The starting design is a 75-residue helical minibinder that rests against UPF0301 protein EWM59_09385, from Cytophagales, mainly through its first and fourth helices. All structures and binding effects here are model predictions, not experimental findings.

Target: MKAGKGKLLIAEPFLGDPNFERSVVLLCEHNAQGSFGLVLNQTTNLHLDDVIENVYGELPLFIGGPVEQNTLHFIHRLGNQIEGAVDIGNGIYWSGDFENIKTLINIGKVSEKDIRLFIGYSGWSAGQLADEMNRNSWIVSETDAHFIFDTPADQFWRAILKRMGGEYKVLSNYPTDPRLN

Starting design: MSAELFSKLLTDFIRLQTGQLNPEEIEEKYKIYEDFINSEEGKEFFKKYGKDGFLERLAKKIVEELKKKVEEEKQ

The predicted pose of the binder on its target:
Amino acid sequence: MKAGKGKLLIAEPFLGDPNFERSVVLLCEHNAQGSFGLVLNQTTNLHLDDVIENVYGELPLFIGGPVEQNTLHFIHRLGNQIEGAVDIGNGIYWSGDFENIKTLINIGKVSEKDIRLFIGYSGWSAGQLADEMNRNSWIVSETDAHFIFDTPADQFWRAILKRMGGEYKVLSNYPTDPRLN
Amino acid sequence: MSAELFSKLLTDFIRLQTGQLNPEEIEEKYKIYEDFINSEEGKEFFKKYGKDGFLERLAKKIVEELKKKVEEEKQ
């Protein structure tokens, strides 16, 4: 399967880059100039109201990647309720008017089941992702909003591989620490 | 220099949370990060690269969590 907008990049268990160990990346853009992605399963114990004023809800913050970690990004399943949101397929939306998001949070209409927020992002220059794919660094999978928002982050890498079945299901059983086999 | 130090702060925070860095290894470093946050150099960095105080609040919260984690491991 080829990489594409709205698809997942799933890290091979022995990728060797600590920024992406057992990571699952959602591609928000993918074109000839490069790619933009957000690591879905790098959690923090930080919350949105720790860093943004006038937000009255504890939404967890994730690390989307090492690039521009002075920026905040988000994906959601709110659709056209958020002006300017980019439809990346299968019920998943990227970005949009953040003041809309804050308003919905503050009136109790949005929770972590609806939105995920990220510090920084993951970027690939032209040809870079193709080179990594040729080295078998990534497994590509389809996804949807239901899977992304309803699967616990600490289970995400194993869950998507198990869902894919076959050899991927075997891969999902690899231990996190080989000394504890 | 300021960008490098902020990047190290966030990297150390991530590594601590993922078990790639233990609290003892960060104990001496968090004072360096705290001093940066309170310095004129740090304040100018946050003003230049942060919007509406976002980056400064992020950095302060991270240092707070590092200190908390170090203190918890001593108990």

On binder helix 1, Leu10, Phe13, Ile14 and Gln17 cover the target's Thr44, Leu46, Ile63 and Gln69. On helix 4, Phe54, Leu55 and Leu58 meet the target's Val51, Ile52, Asn70 and Ile119, while Arg57 and Lys61 form salt bridges with its Glu53 and Asp50. Each candidate is built on the best design so far, called the reference, and compared with it.

The first candidate is F45Y, on helix 3, where the phenylalanine has no lasting contact with the target. Its predicted binding outlook is positive, and it becomes the reference. Tyr45 just grazes target Asn70. Its hydroxyl may offer that amide a polar partner, though the contact is faint.

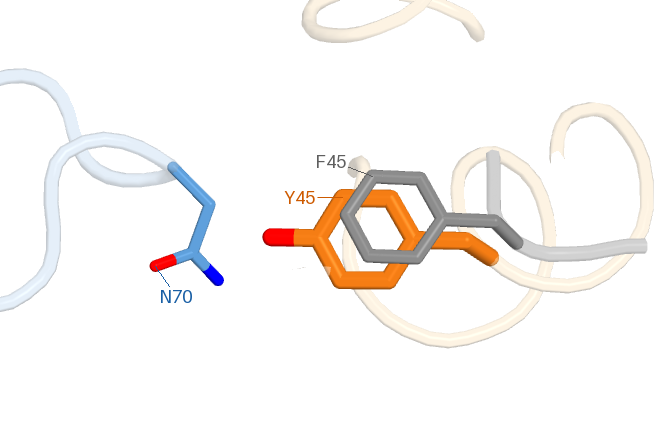
F45Y beside target Asn70, with the old side chain in gray, the new one in orange and the target in blue. Each close-up shows one of several predicted models, with close polar atoms joined by dashes; the text follows the consensus of the predictions, so the two can differ.

F6A/R57D replaces Phe6, which brushes target Gln69, and Arg57, which lies against target Val51 and Glu53, hydrogen bonding to the former's backbone and pairing with the latter's charge. Grafting both onto the reference is predicted to loosen its grip greatly, so they are dropped. No reliable bound arrangement emerges. A short, negative aspartate would probably lose the arginine's bonds and repel Glu53, but F6A may share the blame.

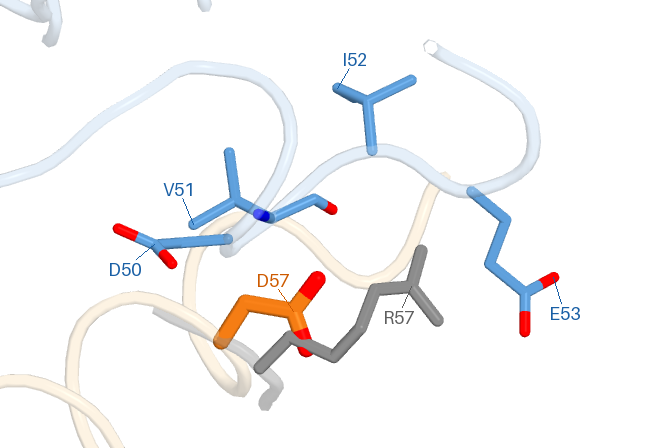
R57D overlaid on the reference pose, near target Asp50, Val51, Ile52 and Glu53.

L55M changes a leucine that rests on target Asn70. Once it is in the sequence, computed affinity is lower, and leucine stays. Met55 meets the same residue, so the contacts don't explain the loss. Perhaps the more flexible methionine costs more to hold in place.

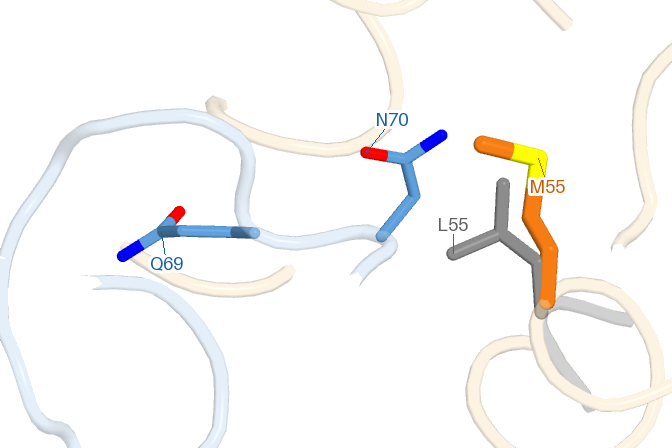
L55M with target Gln69 and Asn70.

Next door, F54W enlarges a ring that sits against target Val51, Ile52 and Leu72. The modelled outlook for binding is favorable, and the replacement is kept. Trp54 retains Ile52 and Leu72 and reaches target Asn70 and Thr71, while binder Ile14, Gln17 and Tyr49 gain packing elsewhere. The broader indole probably spans this partly greasy, partly polar patch more fully.

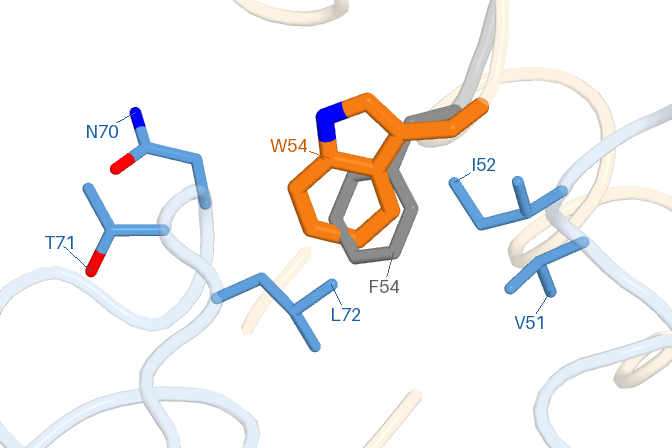
F54W among target Val51, Ile52, Asn70, Thr71 and Leu72.

S7M replaces a serine that hydrogen bonds to target Gln69. Adding it to the reference weakens the predicted grip, so serine remains. Met7 only skims target Pro66 and Gln69, which suggests that a useful polar bond has been traded for very little packing.

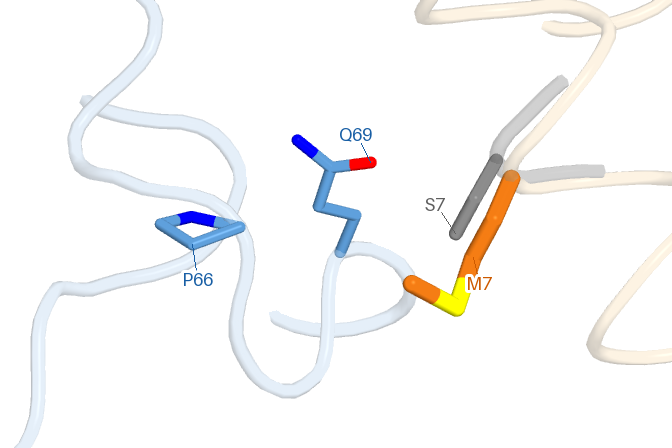
S7M near target Pro66 and Gln69.

T11D/N22T alters a helix 1 residue and a loop residue, neither in steady contact with the target. With both in place, affinity is expected to be higher, and the pair is carried forward. The new side chains don't engage the target either, but binder Gln17 gains a hydrogen bond to the backbone of target Asn45, and binder Leu58 meets target Leu46. The benefit appears indirect and can't be assigned to either replacement.

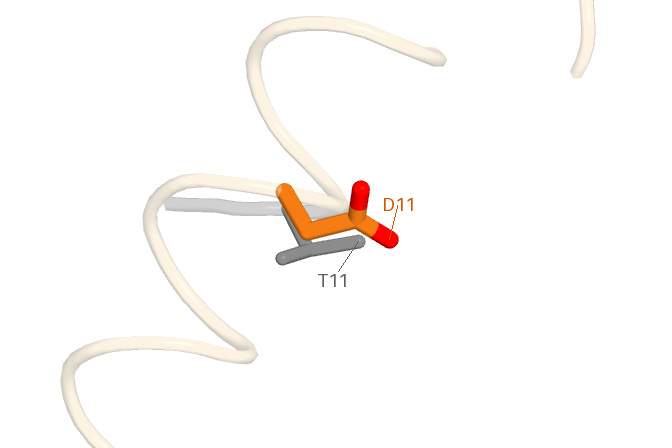
T11D, with no target residue close enough to draw.

W54K/L55A changes the tryptophan spanning the target's Val51 and Leu72 patch, along with the leucine on target Asn70. The predicted binding outlook is strongly negative, and the reference stands. The model cannot place this binder with confidence. Likely, a charged lysine and a small alanine strip away too much of helix 4's hydrophobic face.

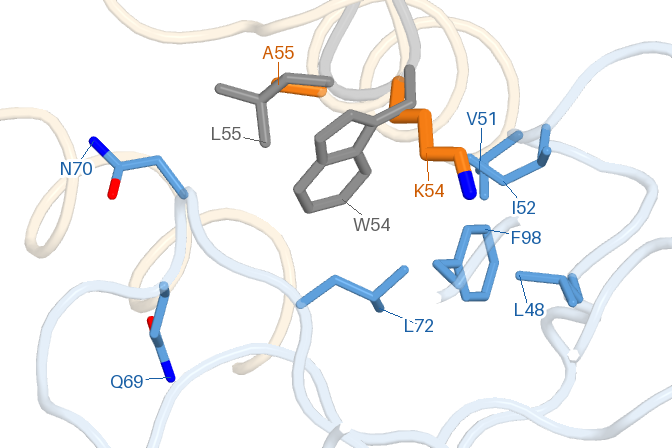
W54K/L55A overlaid on the reference pose, with target residues including Val51, Ile52, Asn70 and Leu72.

S7D/Q20N/K61I takes in the serine bonded to target Gln69, a loop glutamine with no regular partner, and a lysine lying on target Leu46 and Asp50. Grafting the trio on loosens the modelled grip, so none is kept. Asp7 merely brushes Gln69, Asn20 stays free, and Ile61 touches Asp50 but not Leu46. The lost hydrogen bond could matter, as could removing a positive charge beside an acidic residue.

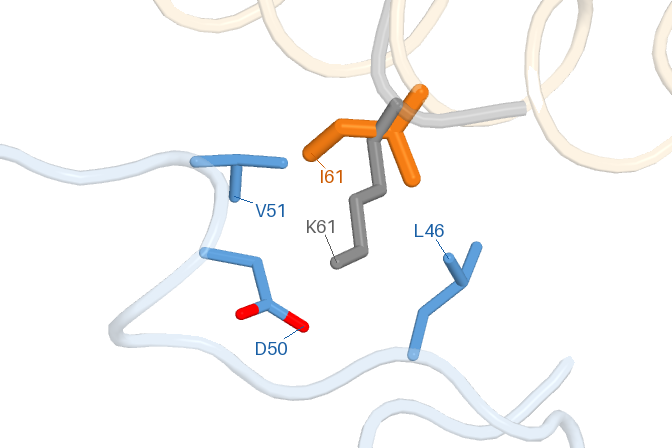
K61I with target Leu46, Asp50 and Val51.

F6N/I14Y/W54S replaces residues that sit on the target's Gln69, Ile63 and Ile52 patch, respectively. Once all three are in, predicted affinity falls, and the candidate is set aside. The binder docks differently: Asn6 loses contact, Ser54 lies on target Asp50, and Tyr14 hydrogen bonds to target Asn19 while touching Ile63, Gly65, Pro66 and Gln69. Those new contacts apparently cannot make up for the two lost rings.

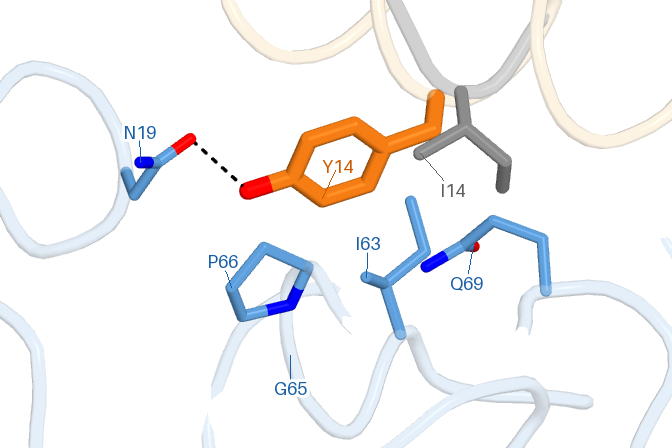
I14Y with the old binder overlaid on the new pose, near target Asn19, Ile63, Gly65, Pro66 and Gln69.

E65L changes a helix 4 glutamate that has no stable target contact in the current reference. Its computed binding outlook is neutral, and glutamate stays. Leu65 grazes target Leu46, while binder Gln17 and Leu58 lose some contacts. The leucine may be too peripheral to bury much surface.

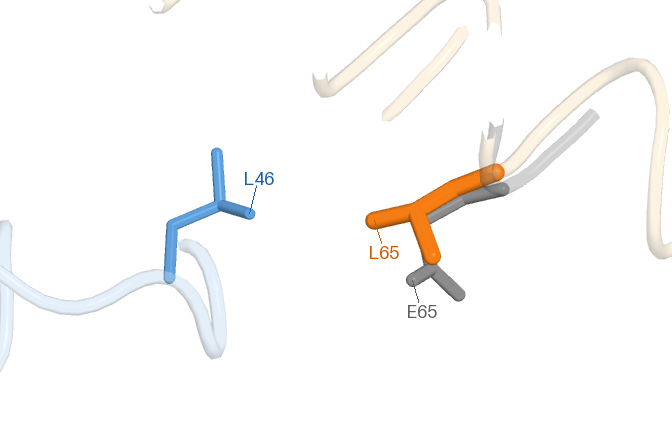
E65L beside target Leu46.

S7H/I14Q/R57W replaces the serine at target Gln69, the isoleucine on target Ile63 and the arginine holding target Val51 and Glu53. Together they are predicted to weaken the grip sharply, and are discarded. There is no trustworthy pose to inspect. As with F6A/R57D, losing the arginine is a plausible cause, but neither candidate isolates it.

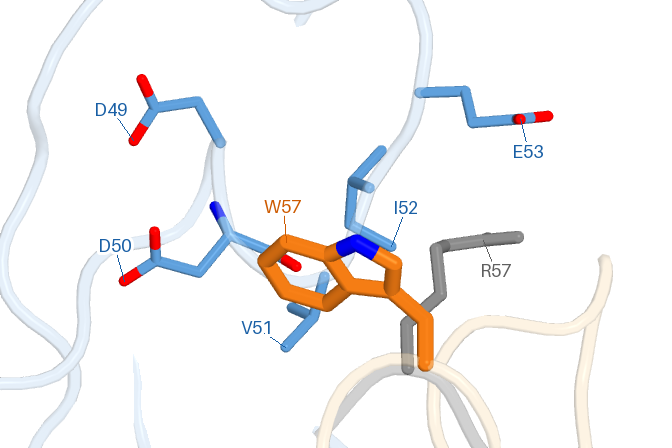
R57W overlaid on the reference pose, near target Asp49 through Glu53.

In L10V/F13M/Y45R, the outgoing leucine touches target Ile63 and Gln69, the phenylalanine touches target Leu46, and the tyrosine by now hydrogen bonds to target Asn70. With these in the sequence, modelled affinity is far lower, so the reference holds. Val10 keeps both partners and Met13 adds target Thr44, but Arg45 makes no lasting contact. The missing tyrosine bond may contribute, as may thinner packing from the two smaller side chains.

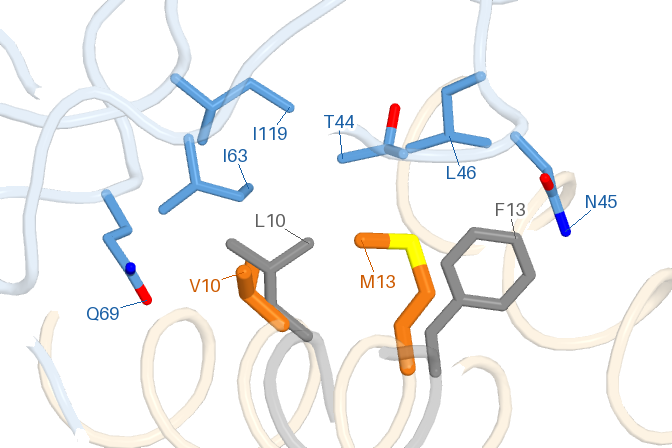
L10V/F13M with target Thr44, Asn45, Leu46, Ile63, Gln69 and Ile119.

F6L swaps out the ring resting on target Gln69. The binding outlook is predicted to be about the same, and phenylalanine is retained. Leu6 leans on target Asn70 instead, and binder Leu10 loses target Ile63. This position seems able to manage without an aromatic ring.

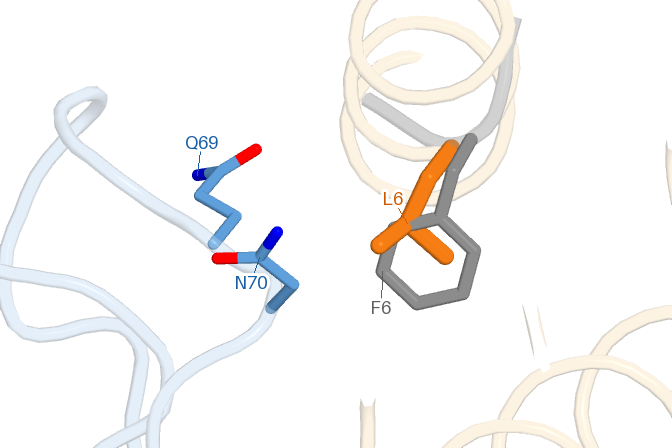
F6L near target Gln69 and Asn70.

K51G removes a binder loop side chain that has no steady partner on the target. Grafting it on leaves the expected grip essentially unchanged, and it is not adopted. Gly51 makes no steady contact either, and the shifts elsewhere in the interface apparently amount to little.

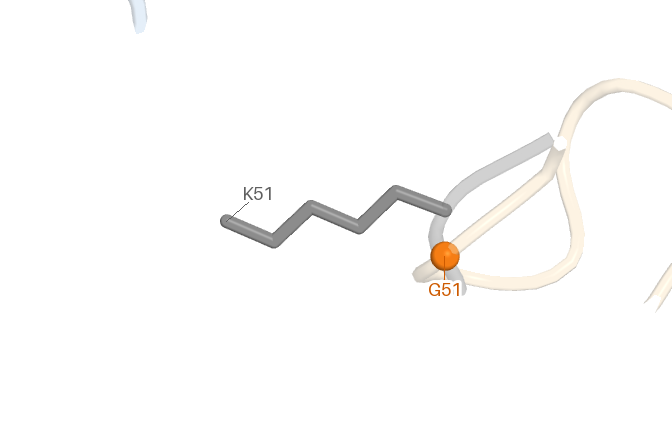
K51G, with no target residue near enough to show.

I14L/T18N/G42A changes the isoleucine on target Ile63 and two residues without regular target contacts. Once these are in, predicted affinity is higher, and the candidate becomes the reference. Leu14 covers target Thr44 as well as Ile63, Asn18 brushes target Asn181, and Ala42 stays off the target. Leucine's shape may fit better and alanine may steady helix 3, but their contributions can't be separated.

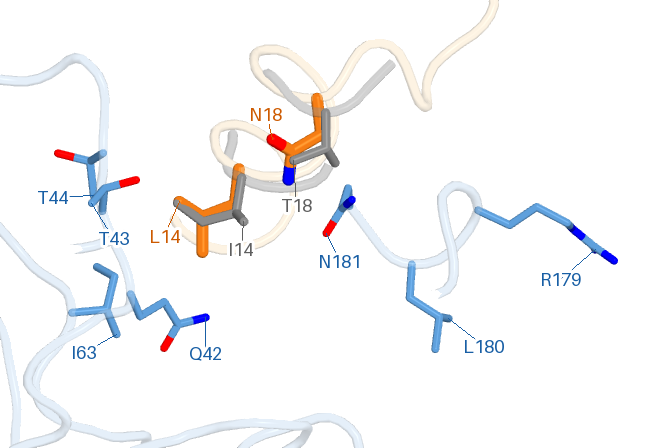
I14L/T18N with target residues including Thr44, Ile63 and Asn181.

That candidate is the best overall. It carries T11D/I14L/T18N/N22T/G42A/F45Y/F54W, has a confidently modelled interface, and is predicted to bind far better than the starting design.

Final design: MSAELFSKLLDDFLRLQNGQLTPEEIEEKYKIYEDFINSEEAKEYFKKYGKDGWLERLAKKIVEELKKKVEEEKQ

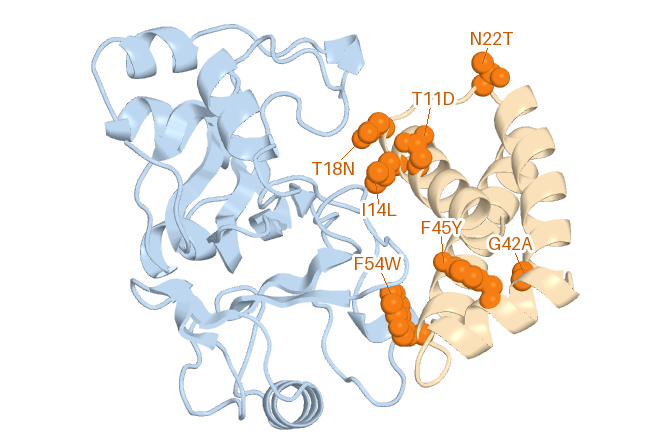
The final complex, with the target in pale blue, the binder in pale orange and side chains that differ from the start as orange spheres.

For this target, the predictions favor two hydrophobic helix faces edged with polar bonds. On binder helix 4, that means tryptophan at 54 across target Val51, Ile52 and Leu72, and leucine rather than methionine at 55, with Leu58 reaching target Leu46 and Ile119. Beside them, positive Arg57 and Lys61 match target Glu53 and Asp50. On helix 1, the favored design lays Leu10, Phe13 and Leu14 over target Thr44, Leu46 and Ile63, while position 6 accepts phenylalanine or leucine. Hydrogen bonds run from binder Ser7 to target Gln69, from Tyr45 to target Asn70, and from Gln17 to the target backbone at Thr43 and Asn45.

Single replacements give the clearest support for Ser7, Tyr45, Trp54 and Leu55. With less certainty, the combined ones argue against removing Arg57, putting a small or charged residue at 54, or introducing arginine at 45 while shrinking positions 10 and 13.